Mutations in a nanobody modelled against a blue copper domain protein

Target, a blue (type 1) copper domain-containing protein from Bdellovibrionales: MKYAILVCLMFSAHVQAGEHTVTQKDKKFSQTEIKIKVGDSISFKNDEKDVTHNVYSLGPTNEFELKSQAPGEVSKVEFKKPGTTDVECAIHTGMKLKVTVEK

Starting nanobody (VHH): QVQLQESGGGLVQAGGSLRLSCAASGRTSSIYRMGWFRQAPGTEREFVAAILLKTGSTYYADSVKGRFTISIDKAKNTVYLQMNSLKPEDTAVYYCAAGAAEPRGGRRDYWGQGTQVTVSS

In silico complex, binder last:
């Protein structure tokens, strides 16, 4: 009696990383909070006509600084660690965004 | 709580210089950003300069870039604004600002009472 041993190749199902957009206009982020998954990215789009922004994350995880972001510029940031981080503009104190990164 | 006290304002002729100081007290270990804003009569408060304490990164309004320099003495919890080549349009009340982490989470902005800078032509 021959048993065929079926070797199942376990393919890792790669969950496609989510891509999100947050715009800056009228000295505000388009949202005050956003929930994303580990490995997702956020594209920060400066949708101002004539205003430059700075966009940075305070850490301790998912730290970044976009430095100068001119009108029309789009900058993509990948969020690799779970947790909550605050994103701000150092130029416009009312611009705050809470990012919650879920496993 | 964080308290901020500005000093160093005054009257100066165009082309002159002033150095502003802002001393922070209270929960100063929670401060992550310090900066300067200004407001002239009949206008909205506008950004001048900021410094991020963790990285030392500095940011300036285009109108002051190359003339003003922000710096910090972390040991004294004091931020400075060196203002050179002053112009009449720099006349304003200058406010120190700080961003600080709150004990229960979140962040809050704190403001000083302001110091007057007057630049005569």
């Amino acid at each position: 009696m021959k048993y065929a041993i079926l070797v199942c190749l376990m393919f890792s199902a790669h969950v496609q990383a989510g891509e999100h957009t947050v715009t800056q206009k009228d000295k505000k982020f388009s949202q005050t909070e956003i929930k994303i998954k580990v490995g997702d990215s956020i594209s920060f789009k400066n949708d101002e006509k004539d205003v430059t922004h700075n966009v940075y994350s305070l850490g301790p995880t998912n730290e970044f600084e976009l430095k100068s972001q001119a009108p029309g510029e789009v900058s993509k940031v990948e969020f690799k660690k779970p947790g909550t981080t605050d994103v701000e503009c150092a130029i416009h104190t009312g611009m705050k965004l809470k990012v919650t990164v879920e496993k | 709580q964080v308290q901020l006290q500005e000093s160093g304002g005054g009257l100066v002729q165009a082309g002159g210089s002033l150095r502003l100081s802002c001393a922070a007290s209270g929960r100063t270990s929670s401060i992550y950003r310090m900066g300067w804003f200004r407001q002239a009569p009949g206008t909205e408060r506008e950004f001048v300069a900021a410094i991020l304490l963790k990285t030392g990164s500095t940011y300036y309004a285009d109108s002051v870039k190359g003339r003003f320099t922000i710096s910090i003495d972390k040991a004294k919890n004091t931020v400075y604004l060196q203002m050179n080549s002053l112009k009449p349009e720099d006349t304003a009340v200058y406010y120190c600002a700080a961003g600080a982490a709150e004990p229960r989470g979140g962040r809050r902005d704190y403001w000083g009472q302001g110091t007057q800078v007057t630049v005569s032509s």

The site comprises target Tyr56, Asp86, Glu88 and Lys96 in strands, and Asn54, Leu58, Glu63, Glu65, Lys67, Ala90, Ile91 and Thr93 in loops. The nanobody, numbered sequentially, meets it through CDR1 (Tyr32, Arg33), CDR2 (Leu52, Lys54, Thr55, Ser57, Tyr59), CDR3 (Arg107, Asp109) and the framework (Phe37, Phe47). All structures and outcomes here are computed rather than measured. Each variant is built on and compared with the running best, initially the starting design. Mutations are always in the binder.

1. T55F+Y59W ranks lower than the starting design. In CDR2, Thr55 hydrogen-bonds to target Glu65, and Tyr59 to Asn54 and Glu65. Phe55 instead lies against target Leu58 and Glu65, while Trp59 spreads over Asn54, Lys67, Ser68, Ala90 and Ile91. Both hydroxyls and their bonds are gone, and the added aromatic surface apparently does not compensate.

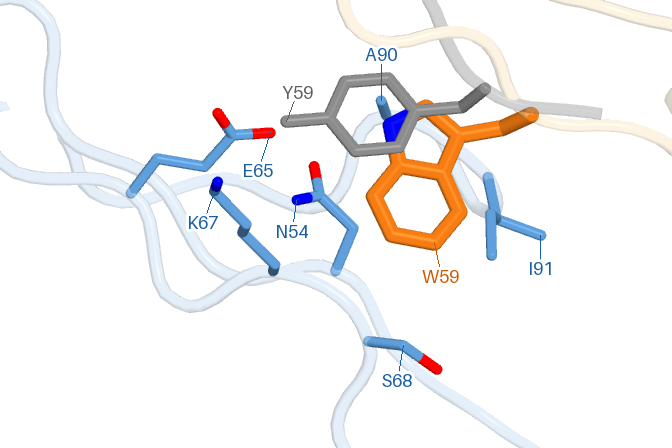
Y59W near target Asn54, Glu65, Lys67 and Ile91, with the old side chain in gray, the new one in orange and target residues in blue. In every panel, a dashed line is a polar contact in that particular model; a bond that most other predictions lack is treated as absent in the text.

2. L52W+K54R ranks far lower and cannot be placed confidently on the target. In the starting CDR2, Leu52 rests against target Tyr56 and Lys54 forms a salt bridge with Glu63. Arginine keeps the charge, so crowding by the large tryptophan is a plausible cause, although neither mutation is tested alone.

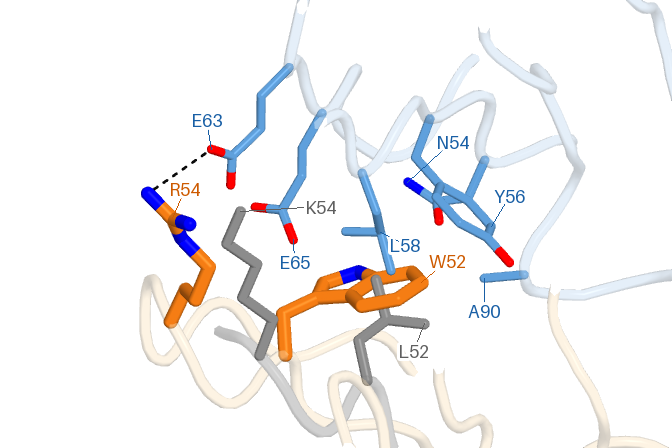
L52W+K54R with target Tyr56, Leu58, Glu63 and Glu65.

3. Y32A+S57E also ranks far lower, with no reliable binding mode. Alanine removes the CDR1 tyrosine that covers target Leu58 and hydrogen-bonds to Glu88. In CDR2, a carboxylate replaces the serine hydroxyl bonded to target Glu65 and Lys67, and may be repelled by the glutamate.

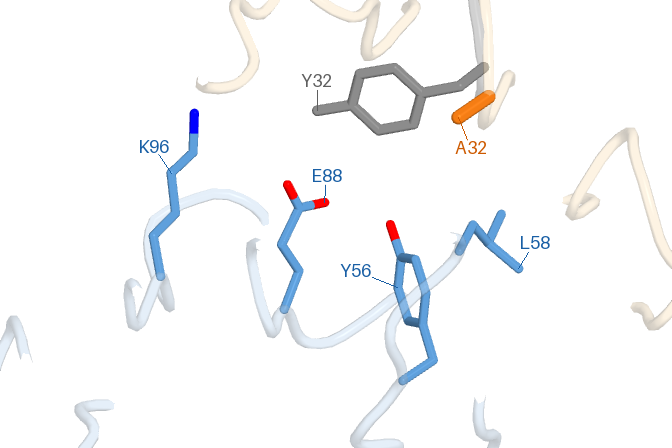
Y32A with target Tyr56, Leu58 and Glu88.

4. M34F+T55S+Y59I ranks higher and becomes the running best. Ser55 retains the threonine's hydrogen bond to target Glu65. Ile59 gives up the tyrosine's hydrogen bonds and its reach to target Lys67, but still touches Asn54 and Ala90, and binder Lys54 now lies against Glu63. CDR1 position 34 has no persistent target contact as either residue, so any effect there is probably indirect. The contacts do not clearly explain the gain.

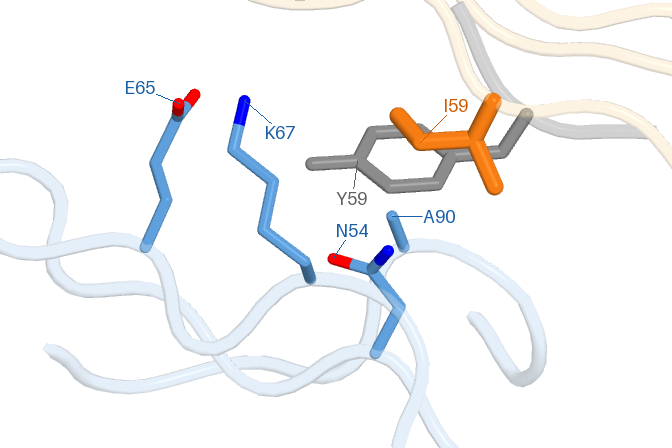
Y59I with target Asn54, Glu65, Lys67 and Ala90.

5. With R33K+I59Y, the design ranks lower. Tyr59 recovers its hydrogen bonds to target Asn54 and Glu65. In CDR1, Lys33 preserves the salt bridge to target Glu88 but loses the arginine's hydrogen bond to Tyr56 and contact with Thr93, and sits near the like-charged Lys96. Arginine's broad guanidinium group can serve several partners at once, which lysine seems unable to do here.

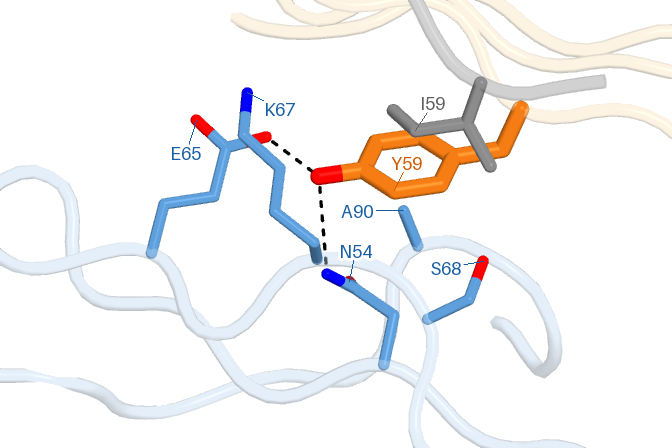
I59Y with target Asn54, Glu65, Lys67 and Ala90.

6. L52F+S55E ranks far lower. Phe52 keeps the leucine's contacts with target Tyr56 and Glu65 and adds Ala90, but binder Tyr32 no longer lies against Glu88. Glu55 forfeits the serine's hydrogen bond to target Glu65 and brings a negative charge close to Glu63. Repulsion from this acidic loop probably contributes.

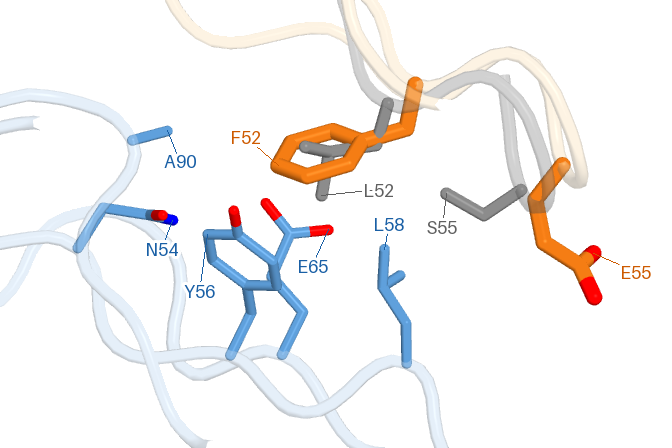
L52F+S55E with target Tyr56, Leu58, Glu65 and Ala90.

7. The triple variant R33K+S57A+D109K ranks far lower, and its placement is uncertain. In the running best, Arg33 bonds to target Tyr56 and Glu88, Ser57 to Glu65, and CDR3 Asp109 to Thr93. The variant shrinks the first polar group, deletes the second and reverses the charge of the third, so the cost cannot be apportioned.

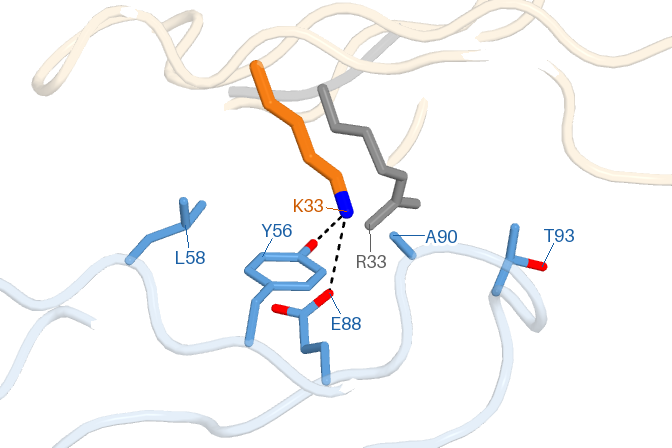
R33K with target Tyr56, Glu88 and Thr93.

8. K54Y+S57Y+R107E ranks far lower, without a dependable model of the complex. It removes the positive charges that pair Lys54 with target Glu63 and CDR3 Arg107 with Asp86, and puts a ring in place of the small Ser57. Glu107 would face target Asp86 and Glu88, a likely electrostatic mismatch.

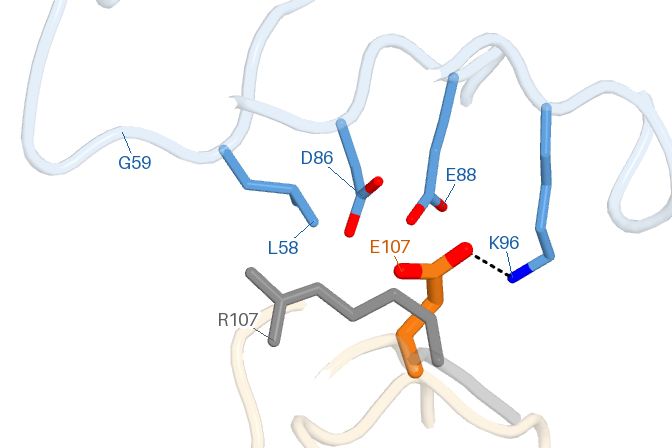
R107E with target Leu58, Asp86, Glu88 and Lys96.

9. For Y32F+S57L+D109Y, the design ranks far lower and no convincing pose emerges. Phe32 keeps the ring but lacks the hydroxyl that bonds to target Glu88. Leu57 cannot hydrogen-bond to Glu65 through its side chain, and Tyr109 is much bulkier than the aspartate bonded to Thr93. Trading polar groups for hydrophobic surface appears to suit these positions poorly.

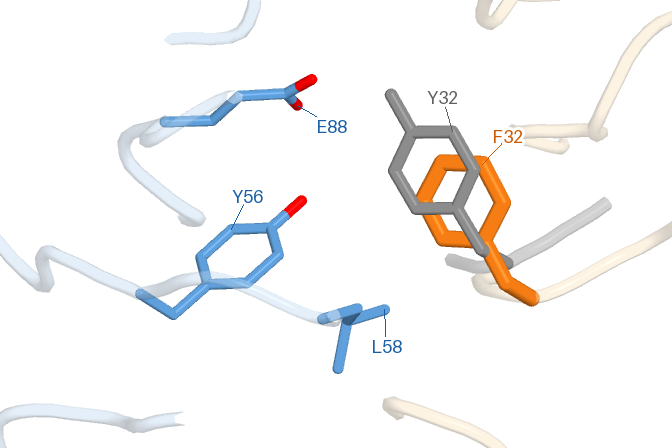
Y32F with target Tyr56, Leu58 and Glu88.

10. L52A+K54L+D109Y likewise ranks far lower, leaving the binding mode unresolved. Alanine is probably too short to replace Leu52 against target Tyr56 and Glu65, and Leu54 has no charge to offer Glu63. Tyr109 recurs beside target Thr93, but with other disruptive candidates present its own effect remains unknown.

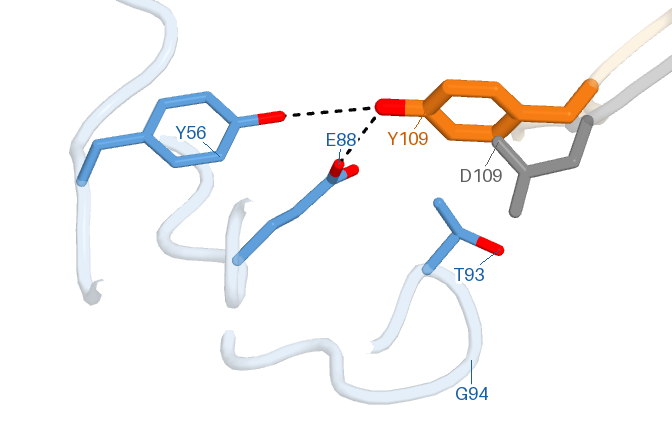
D109Y with target Tyr56, Glu88, Thr93 and Gly94.

11. I59F+D109T ranks far lower. Phe59 adds target Lys67 to the isoleucine's contacts with Asn54 and Ala90, and the backbone of binder Arg107 gains a hydrogen bond to Lys96. Thr109 still touches target Thr93 but has lost the aspartate's hydrogen bond and charge. The missing charge or the ring at 59 may be responsible; the contacts alone hardly account for so large a drop.

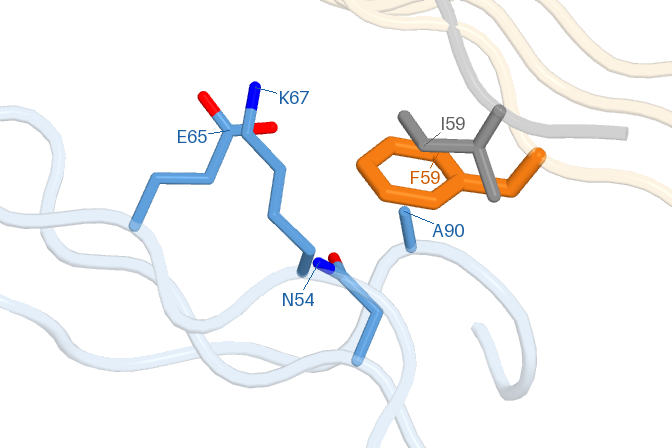
I59F with target Asn54, Lys67 and Ala90.

12. R33Y+S57Y ranks far lower and yields no trustworthy placement. Tyr33 cannot reproduce the arginine's salt bridge to target Glu88. Tyr57 keeps a hydroxyl but holds it much farther from the backbone than serine does, probably too far for the same bond to target Glu65.

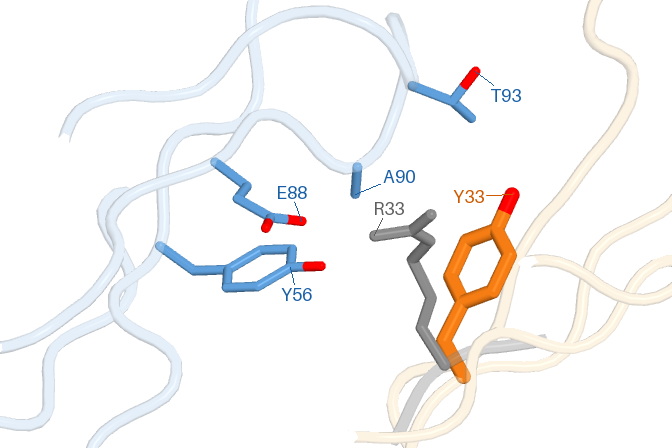
R33Y with target Tyr56, Glu88, Ala90 and Thr93.

13. Far lower, too, is the rank of R33W+G106F, whose position on the target is uncertain. Tryptophan removes the charge that Arg33 presents to target Glu88. Gly106 in CDR3 makes no lasting target contact, but replacing a flexible glycine with phenylalanine could reshape the loop next to Arg107.

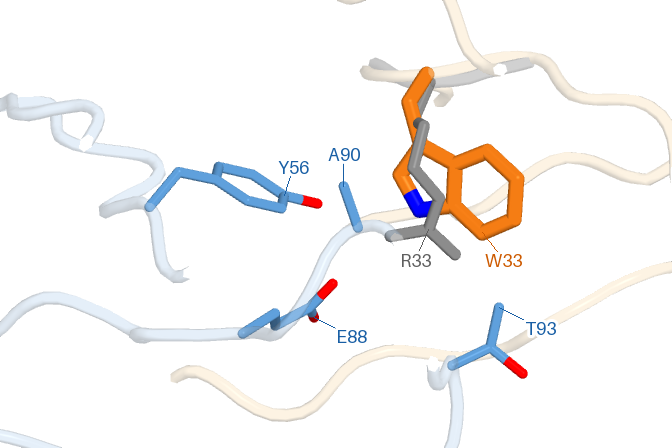
R33W laid onto the earlier design's pose, with target Tyr56, Glu88 and Thr93.

14. L52D+D109S ranks far lower, again with no well-defined complex. Asp52 would put a negative charge where leucine lies against target Tyr56 and the acidic Glu65, which is likely unfavorable. Ser109 is shorter than the aspartate bonded to target Thr93 and lacks its charge.

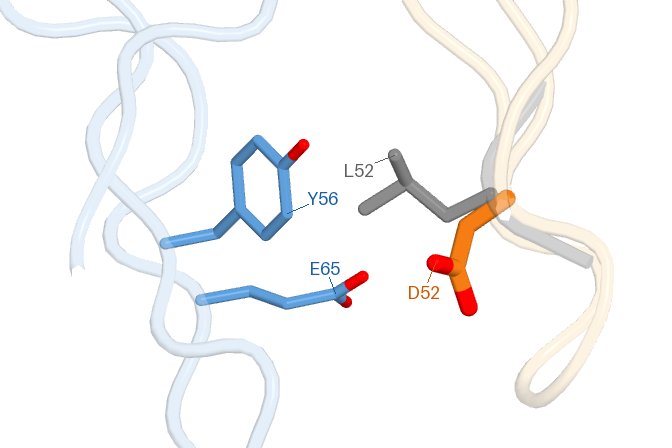
L52D laid onto the earlier design's pose, with target Tyr56 and Glu65.

15. The two valines of Y32V+I59V leave the design ranking far lower. Val32 only grazes target Leu58 and loses Glu88, while Val59 shifts from Asn54 and Ala90 to Ile91. CDR3 also changes: Arg107 loses target Leu58 and its salt bridge to Asp86, and Asp109 its hydrogen bond to Thr93, although the Gly106 backbone now bonds to Asp86. Tyr32 may therefore support the neighboring loop as well as contacting the target.

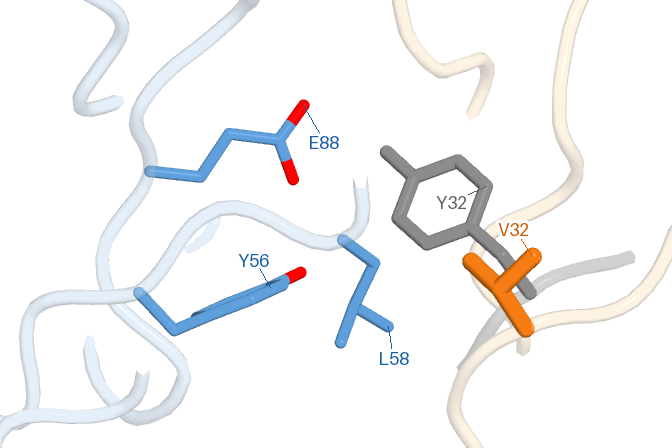
Y32V with target Tyr56, Leu58 and Glu88.

16. P103Y+D109E ranks higher, and both CDR3 mutations are carried forward. Neither proline nor tyrosine at 103 contacts the target consistently. Glu109 keeps the negative charge and touches target Thr93 without the aspartate's hydrogen bond, and the Arg107 backbone gains a bond to Lys96. Similar contact changes accompany the much lower rank of variant 11, so they do not explain the gain. The retained charge or an altered loop conformation might.

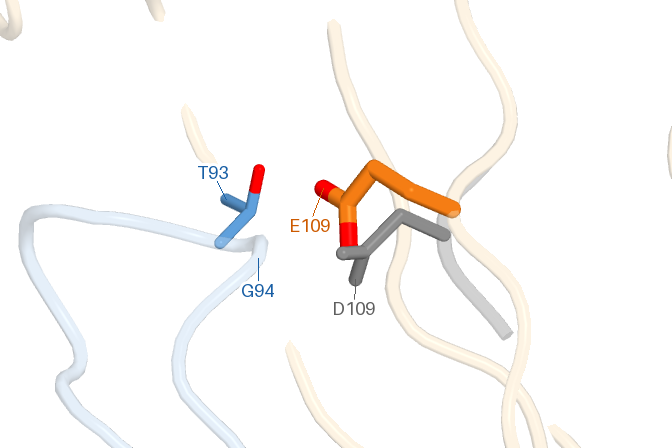
D109E with target Thr93 and Gly94.

17. Although chemically conservative, R33K+L52I ranks far lower. Lys33 again keeps the salt bridge to target Glu88 and loses the hydrogen bond to Tyr56. Ile52 still touches target Tyr56 but no longer Glu65, and a new contact between binder Trp111 and target Thr93 does not make up the difference. Side-chain shape seems to matter around Tyr56, beyond charge and hydrophobicity.

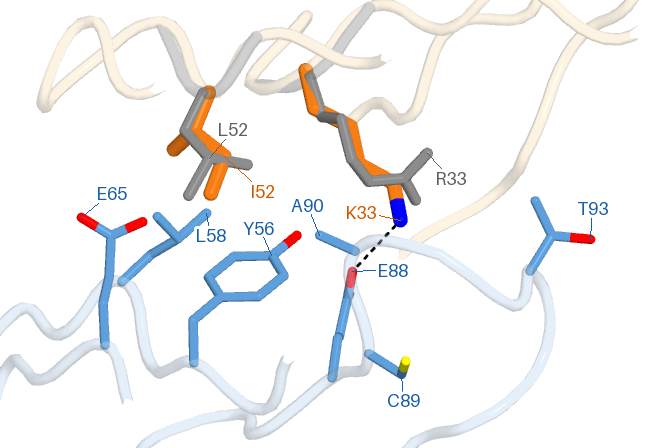
R33K+L52I with target Tyr56, Glu65 and Glu88.

18. I59V+R107N ranks higher and takes over as the running best. Val59 keeps target Asn54 and exchanges Ala90 for Ile91. Arg107 had spanned target Leu58, Asp86, Glu88 and Lys96, forming salt bridges with both acids, whereas Asn107 simply hydrogen-bonds to Asp86. Those salt bridges are thus dispensable in this setting, perhaps because a neutral amide avoids placing a positive charge near Lys96. The gain also suggests that Y32V was the main liability in variant 15.

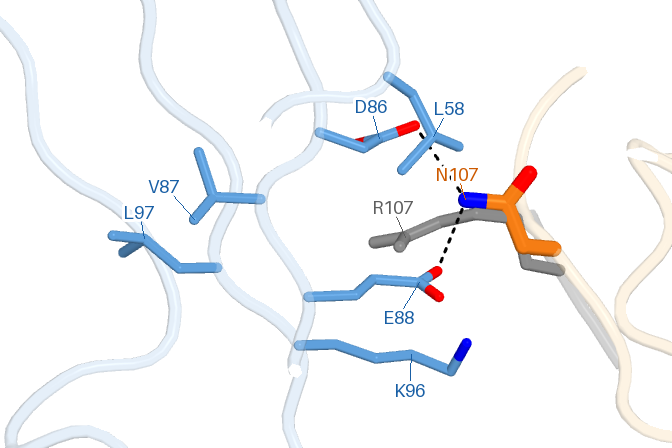
R107N with target Leu58, Asp86, Glu88 and Lys96.

19. R33S+L52I+V59L ranks far lower and is not docked with confidence. Ser33 lacks the length and charge with which arginine links target Tyr56 and Glu88. Ile52 repeats a change that lost target Glu65 in variant 17, and Leu59 moves the branch point of the side chain facing Asn54 and Ile91. Their separate effects are unresolved.

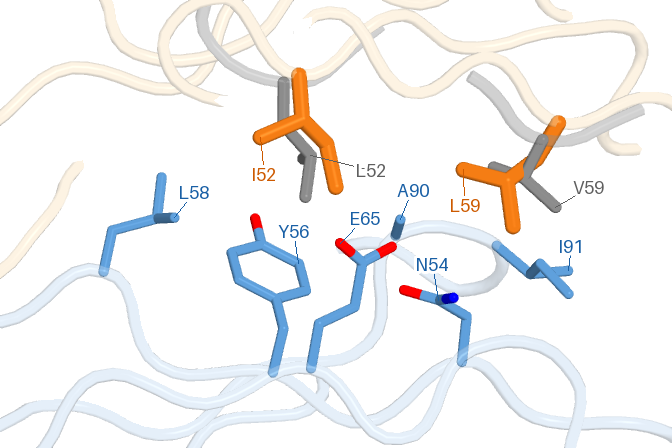
L52I+V59L with target Asn54, Tyr56, Glu65 and Ile91.

The best design overall is variant 18, which carries M34F+T55S+Y59V+P103Y+R107N+D109E relative to the start. It ranks far higher than the starting design, and its interface is predicted with confidence.

Final sequence: QVQLQESGGGLVQAGGSLRLSCAASGRTSSIYRFGWFRQAPGTEREFVAAILLKSGSTVYADSVKGRFTISIDKAKNTVYLQMNSLKPEDTAVYYCAAGAAEYRGGNREYWGQGTQVTVSS

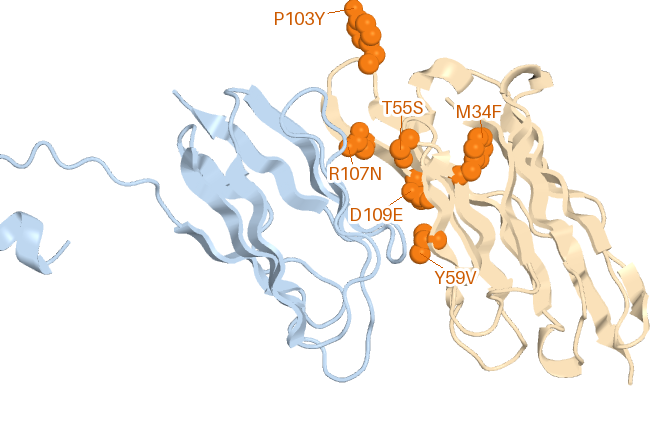
The whole final complex, with the target in pale blue, the binder in pale orange and side chains that differ from the start as orange spheres.

The predictions favor a binder that keeps Tyr32 against target Leu58 and Glu88, Arg33 linking Tyr56 and Glu88, and Leu52 against Tyr56 and Glu65. The target's acidic loop is best met by a positive Lys54 at Glu63 and small hydroxyl side chains at 55 and 57 bonding to Glu65, with Ser57 also reaching Lys67. Every variant that replaces Tyr32, Arg33, Leu52, Lys54 or Ser57 ranks lower, although each carries more than one mutation.

Elsewhere, the models prefer a compact, beta-branched residue at 59 beside target Asn54, accept a neutral hydrogen-bond donor at 107 for Asp86, and favor an acid at 109 beside Thr93. Framework Phe37 and Phe47, never varied, cover target Thr93 and Ile91, while Phe34 and Tyr103 accompany gains without steady target contact. The predictions weigh against acids facing target Glu63, Glu65, Asp86 or Glu88, against bulky aromatics introduced into CDR2, and against assuming that a similar side chain or a larger contact area will serve as well.